# Designing a nanobody against a tetratricopeptide repeat protein

A surface that mixes nonpolar and charged side chains poses a double problem: a binder has to shield the greasy parts from water without leaving buried charges unpaired. The site considered here, on a tetratricopeptide repeat protein from an Atribacteria bacterium, is such a surface, mostly helical and rich in tyrosine and glutamate. All structures and effects on binding described below come from computation, not from experiment.

Target sequence (possibly one domain of the protein): MKALDLATSSSSPPSGNTGIIIYLNTRIGYIYYEKKKYSQAIKYLEKAEVMSPHYLEAVYYLGLSYDKIGEKEKARKFLSRVIELAPQSEFAQEAEKKLKKFE

Starting nanobody: QVQLQESGGGLVQAGGSLRLSCKASGIIVYYYDVTWYRQAPGKERELVALINPQGYSITVDSVKGRFTISRDNVQNTVYLEMNNLKPEDTAVYYCNAESLVPKREYWGQGTQVTVSS

Backbone model:
Amino acid sequence: MKALDLATSSSSPPSGNTGIIIYLNTRIGYIYYEKKKYSQAIKYLEKAEVMSPHYLEAVYYLGLSYDKIGEKEKARKFLSRVIELAPQSEFAQEAEKKLKKFE
Amino acid sequence: QVQLQESGGGLVQAGGSLRLSCKASGIIVYYYDVTWYRQAPGKERELVALINPQGYSITVDSVKGRFTISRDNVQNTVYLEMNNLKPEDTAVYYCNAESLVPKREYWGQGTQVTVSS
Repeated sequence: MKALDLATSSSSPPSGNTGIIIYLNTRIGYIYYEKKKYSQAIKYLEKAEVMSPHYLEAVYYLGLSYDKIGEKEKARKFLSRVIELAPQSEFAQEAEKKLKKFE
Repeated sequence: QVQLQESGGGLVQAGGSLRLSCKASGIIVYYYDVTWYRQAPGKERELVALINPQGYSITVDSVKGRFTISRDNVQNTVYLEMNNLKPEDTAVYYCNAESLVPKREYWGQGTQVTVSS
């Protein structure tokens, strides 16, 4: 929703704003994830993660997407990073639940 | 019960300044992407600024350098400082809080900003 709003509401094109690029790639990746297009989700989520390794939404969905394509070790890596970065967040609680299902 | 309450709007002369507040109850705003949107009469709602849980902020080019989004975690409030206001900034400003983990979205009821020439 917010990514679509950005794409359709600006009177001038977004310029080299790193924060907007991180946000848009994360939301596009999320949309692909919801459509079960996990390889495409990974493509966009990795762009956001490379630019901001601490952007928890991107890191979380990157972990989920790797799980969905059978890359369990990468999934564990990214979900564990969520817990390490924000151990008392709702993100960490959800990541812990997902990691327990890997056992 | 989750509530986002905007305040701080009003009538201001071009070149002036306003600070909008979005006070949250029922959620901890720190864990949400908080966004200011605006909607001018007859126009579609547009994103103005966003702050994420890590404190990264985004402003759109049309307000870059004039508007600053910030967050006060003690007051559970997000602000939009608007400087050098122009008539084109006239709109109803809405606060939105969104999280994808878990999937949640909340809207405030809006505050009017009117910039006269």

Residues are numbered sequentially along each chain, not by an antibody scheme, and belong to the binder unless identified as the target's. Each mutant is built on the running best and compared with it. At first that is the starting nanobody, which the model cannot place reliably on the target.

## Y31F+L100F

With Y31F in CDR1 and L100F in CDR3, computed binding goes down. Neither parent nor mutant has a dependable pose, so contacts cannot explain the drop.

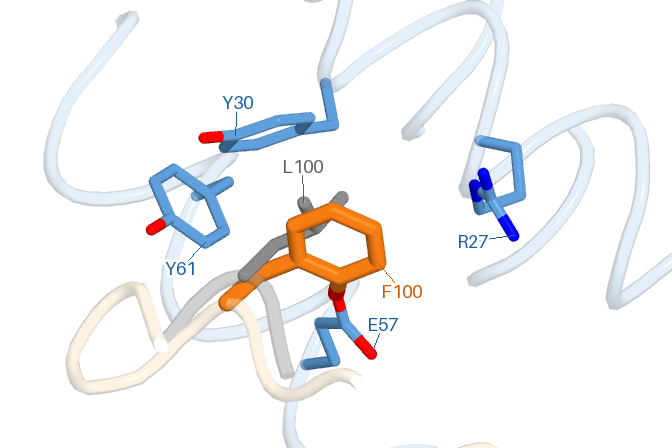
L100F near target R27, Y30, E57 and Y61, with the old binder laid onto the new pose, the old side chain gray, the new one orange and target residues blue. The close-ups each come from a single predicted structure, whose polar contacts are dashed; some don't hold up in repeat predictions, and the text doesn't count them.

## L50G+S99R

L50G in CDR2 and S99R in CDR3 leave computed binding about the same. Placement remains uncertain, and the starting design stays the running best.

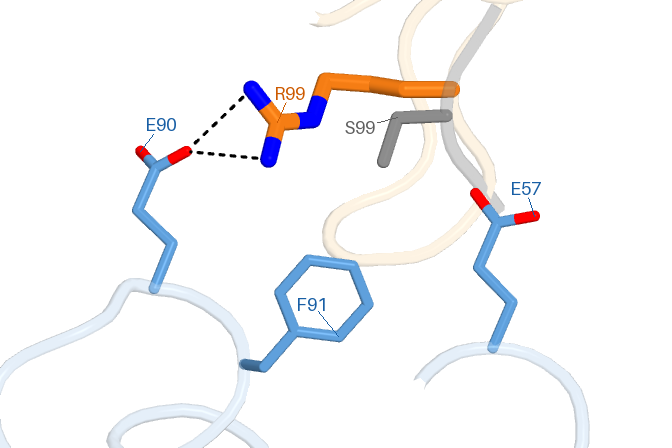
S99R with target E57, E90 and F91.

## D33T+I58V

By the model, the mutant with D33T in CDR1 and I58V in CDR2 is about as likely to bind as its parent. Removing a charge and a methyl group yields no clear pose, and neither mutation is kept.

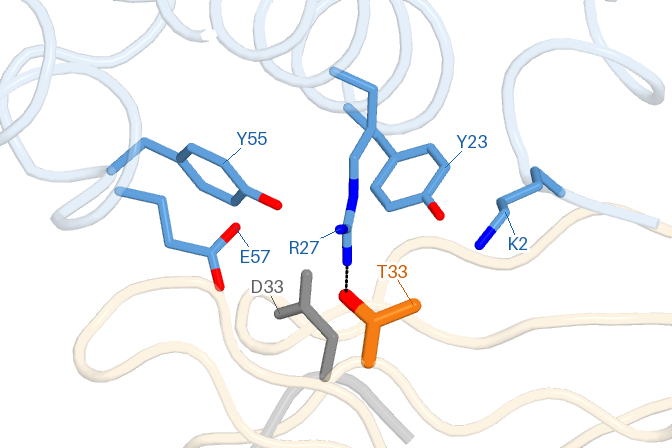
D33T with target Y23, R27, Y55 and E57.

## L100E+V101M

The CDR3 mutant L100E+V101M is expected to be a weaker binder. Trading a hydrophobic side chain for an acid may be costly, but no trustworthy structure supports that guess.

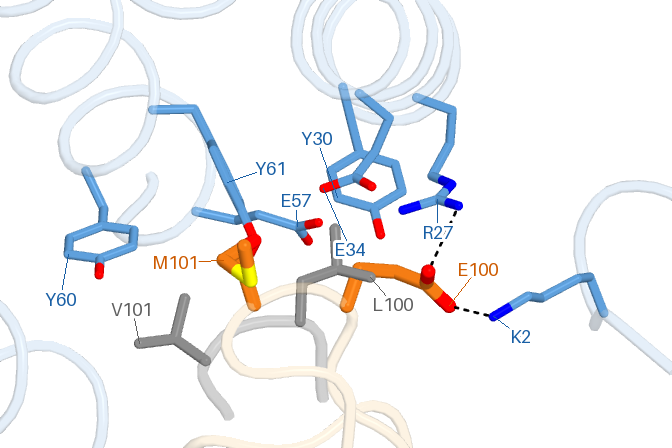
L100E+V101M with target R27, Y30, E57, Y60 and Y61.

## V101N

V101N alone lowers computed binding. The pose is still unresolved, though the result suggests that position 101 prefers a nonpolar side chain to an amide.

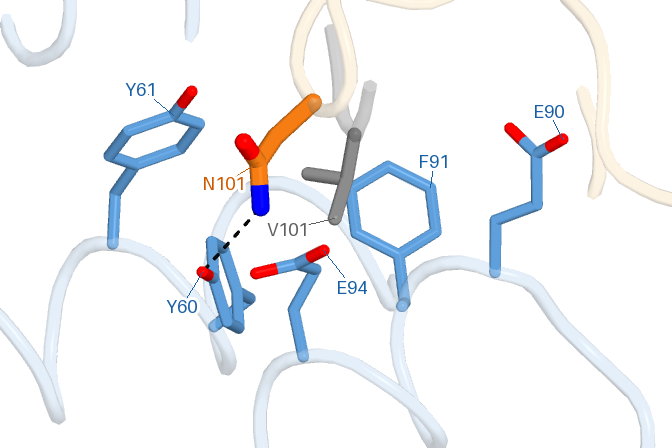
V101N with target Y60, Y61, E90, F91 and E94.

## V101L+P102N

Computed binding goes up with V101L+P102N, which becomes the running best. The nanobody now settles into a defined pose, with L101 against target Y60, E90, F91 and E94, while N102 has no lasting partner. Leucine may reach the aromatic rings better than valine, or losing proline may let CDR3 adjust. The pair does not separate these effects.

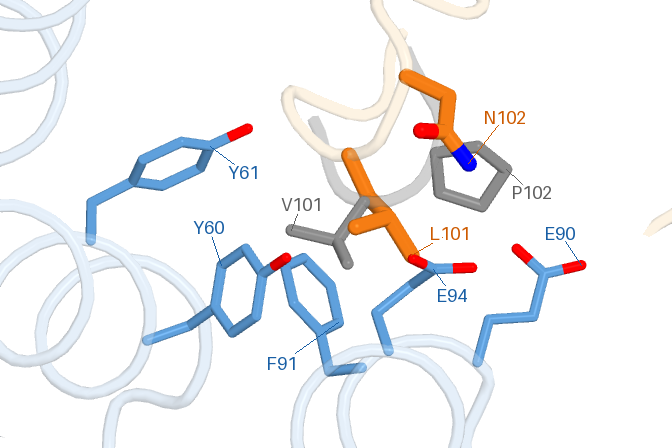
V101L+P102N with target Y60, Y61, E90, F91 and E94.

## N102D

N102D makes the nanobody less likely to bind, by the model, and the pose becomes uncertain. N102 has no stable contact to lose, so the cause may be longer-range repulsion from the site's glutamates.

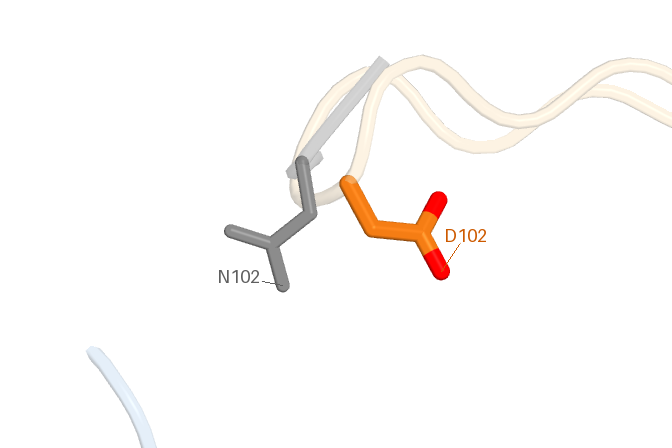
N102D, with no target residue near enough to draw.

## D33A+L50A

D33A+L50A sends computed binding sharply down. In the running best, D33 forms a salt bridge with target R27 while lying near the like-charged target E57, and L50 rests on target Y23. Alanine cannot form the bridge and offers little packing surface. The mutant has no reliable placement, and either mutation could be responsible.

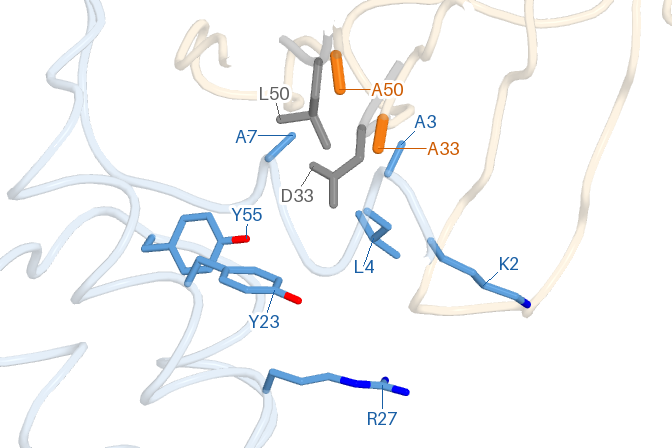
D33A+L50A with target residues including Y23, R27 and Y55.

## S99R

On its own, S99R is expected to give a much weaker binder. S99 makes no consistent target contact, yet the defined pose disappears. Arginine's bulk may disturb CDR3, although the contacts do not show this.

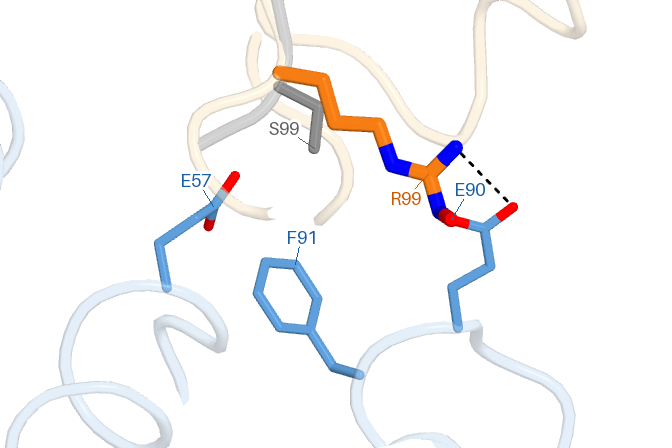
S99R with target E57, E90 and F91.

## Y31L

Computed binding falls with Y31L, and the model no longer places the nanobody with confidence. Y31 has no persistent partner in the running best, so the contacts leave this loss unexplained.

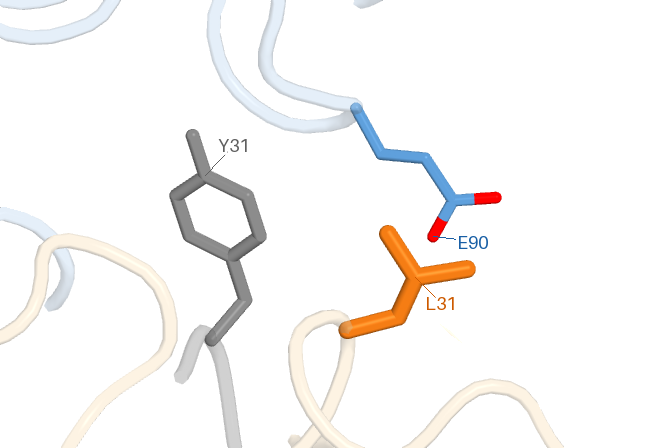
Y31L with target E90.

## L100W+N102R

L100W+N102R is expected to be a stronger binder and becomes the running best. L100 lies against target R27, Y30 and E57, with a backbone hydrogen bond to target Y61. The larger W100 spreads over target T26, R27, Y30, E57 and Y61, while R102 turns an unengaged position into a salt bridge with target E90.

The pose shifts, bringing L47 onto target I20 and taking Y37 off target K2. Both the broad indole ring and the complementary charge plausibly contribute.

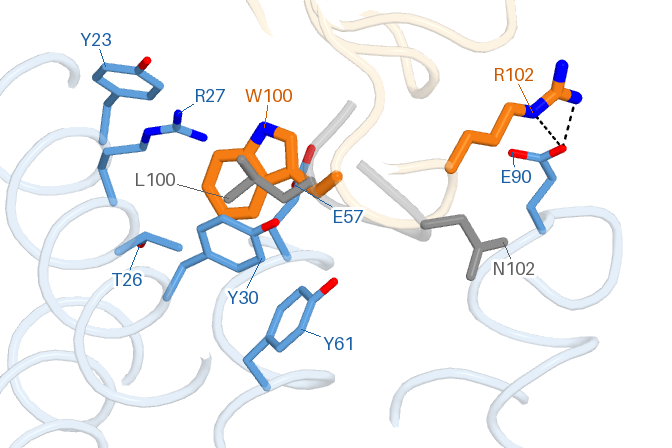
L100W+N102R with target Y23, T26, R27, Y30, E57, Y61 and E90.

## L101D+R102L

By the model, L101D+R102L is far less likely to bind. It puts an acid where leucine sits among target Y60, E90, F91 and E94, and removes the arginine paired with target E90. No dependable pose remains. Lost packing and charge repulsion are both reasonable explanations.

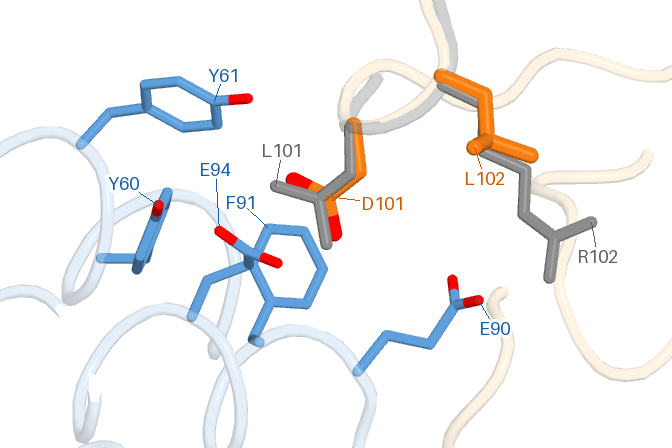
L101D+R102L laid onto the earlier pose, with target Y60, E90, F91 and E94.

## S99R alongside W100 and R102

In this newer background, S99R lowers computed binding. Unlike serine, R99 reaches target E90 and forms a salt bridge, and V60 gains contact with target I20. However, Y31 loses its packing against target E90. Since R102 already pairs with that glutamate in the running best, a second arginine may add more crowding than attraction.

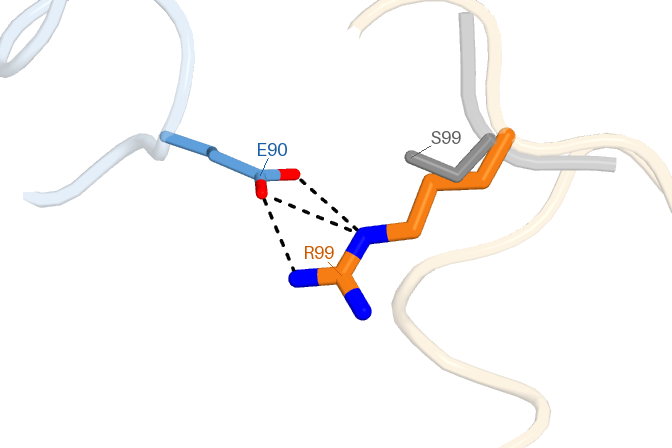
S99R with target E90.

## I58A

Computed binding rises sharply with I58A, which joins the running best. I58 touches target G19, I20 and Y23, whereas A58 keeps only target G19 and I20. Other residues gain contacts: T35 meets target Y23, and L50 and V60 meet target I20. The likely reason is that a smaller side chain lets this face of the nanobody sit closer to the helix.

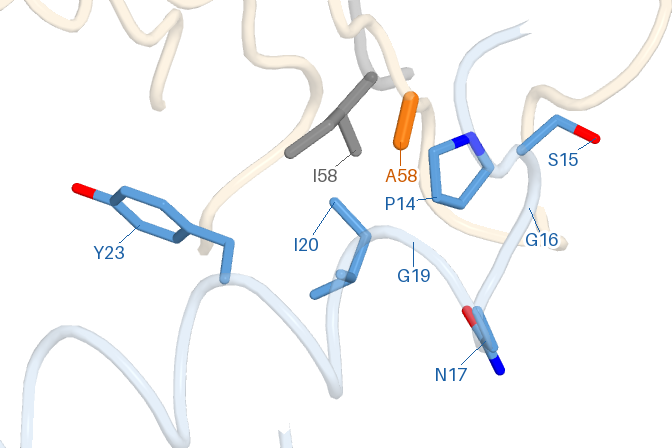
I58A with target G16, N17, G19, I20 and Y23.

## Y31D+L101F

Y31D+L101F is expected to be a much weaker binder. D31 loses the tyrosine's contact with target E90, while F101 keeps the same neighbors as leucine. W100 gains target F91, but both W100 and T35 leave target Y23, and the salt bridge from E105 to target R27 breaks. The added acid, the bulkier ring or both may unsettle the wider interface.

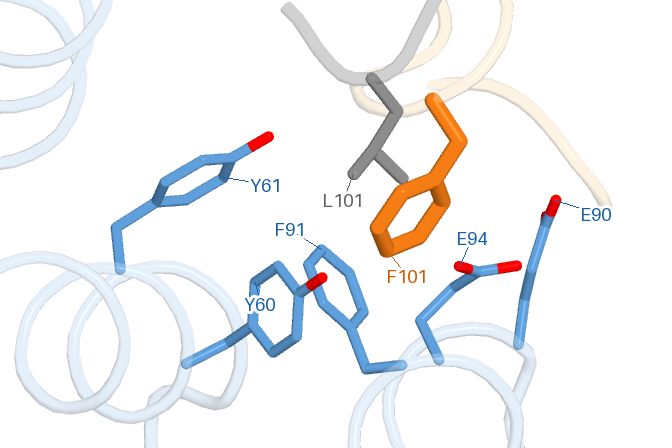
L101F with target Y60, Y61, E90, F91 and E94.

## Y56M+E98D

With Y56M in CDR2 and E98D in CDR3, computed binding goes down. Both positions keep their partners, M56 lying against target Y55 and D98 pairing with target R27, but the pose moves. W100 gains target F91 and a backbone hydrogen bond to target Y61, while T35 loses target Y23 and E105 loses target R27. A shorter acid or a missing ring may preserve local contacts at the expense of the overall fit.

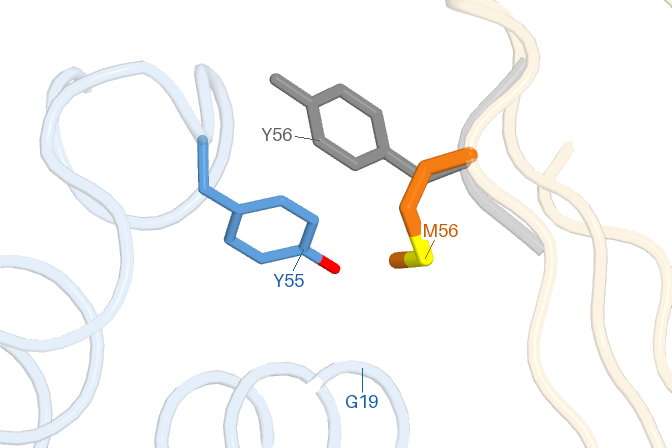
Y56M with target G19 and Y55, the old binder laid onto the new pose.

## W100V+R102N

The model makes W100V+R102N far less likely to bind and finds no convincing pose. Valine is too small to cover the tryptophan's footprint on target Y23, T26, R27, Y30, E57 and Y61, and asparagine cannot form the salt bridge with target E90. How the loss divides between them is unknown.

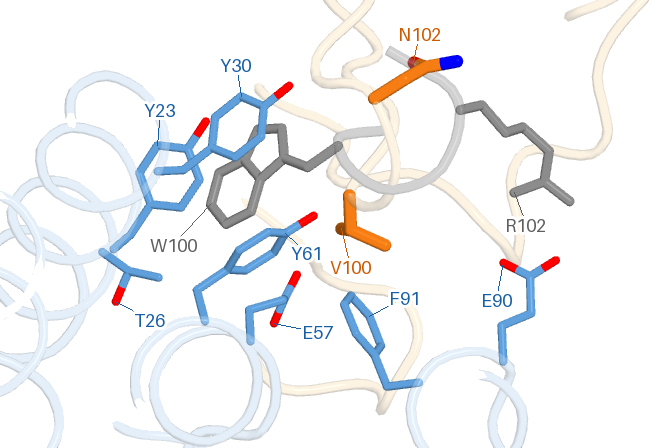
W100V+R102N laid onto the earlier pose, with target Y23, Y30, E57, Y61 and E90.

## D33N

D33N raises computed binding and is carried forward. In the parent, D33 no longer pairs with target R27 but still sits close to the negative target E57. The similarly sized, neutral N33 hydrogen-bonds to that glutamate and rests against target Y23, which probably turns a repulsion into an attraction. W100 also gains a backbone hydrogen bond to target Y61, and K103 comes to lie against target E34.

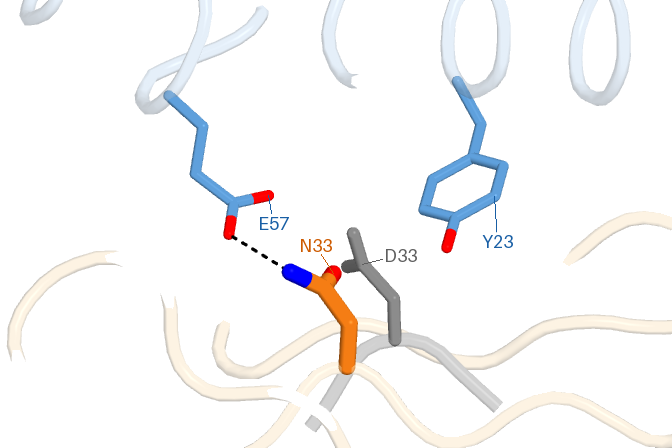
D33N with target Y23 and E57.

## D33N+I58A+L100W+V101L+P102R

The best design overall carries these five mutations relative to the start. It is expected to be a much stronger binder, and its interface is predicted with confidence.

Final nanobody: QVQLQESGGGLVQAGGSLRLSCKASGIIVYYYNVTWYRQAPGKERELVALINPQGYSATVDSVKGRFTISRDNVQNTVYLEMNNLKPEDTAVYYCNAESWLRKREYWGQGTQVTVSS

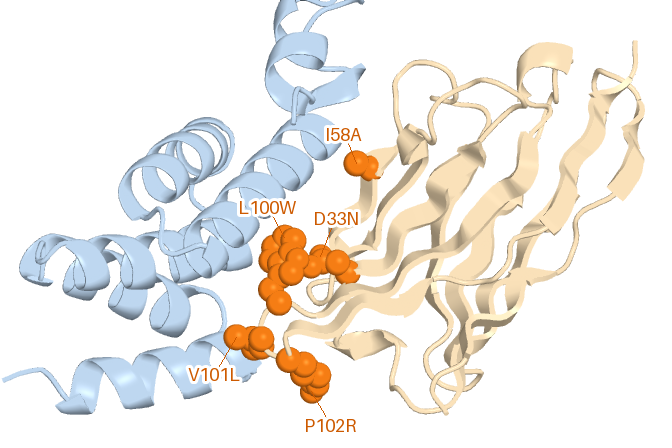
The whole final complex, with the target pale blue, the binder pale orange and side chains that differ from the start as orange spheres.

## What this target wants from a binder

The predictions favor a hydrophobic center in CDR3: a large aromatic at 100, spanning the target surface from Y23 and Y30 to Y61, and leucine at 101 against target Y60 and F91. Complementary charges surround it, with R102 meeting target E90, K103 meeting target E34, and E98 and E105 meeting target R27. The gains at 100 to 102 come from paired mutations, so individual shares are uncertain.

Single mutations give clearer support for a neutral amide at 33, beside target E57, and a small side chain at 58. With alanine there, T35, L47, L50 and V60 together cover the patch formed by target I20 and Y23.

The predictions disfavor arginine at 99, even when it forms a salt bridge, along with asparagine at 101 and aspartate at 102. Every mutant that adds an acid at 100 to 102 or replaces Y31 loses computed binding, though most also carry a second mutation. Overall, the model favors close nonpolar packing, with the binder's acids directed toward target R27 and away from the target's glutamates.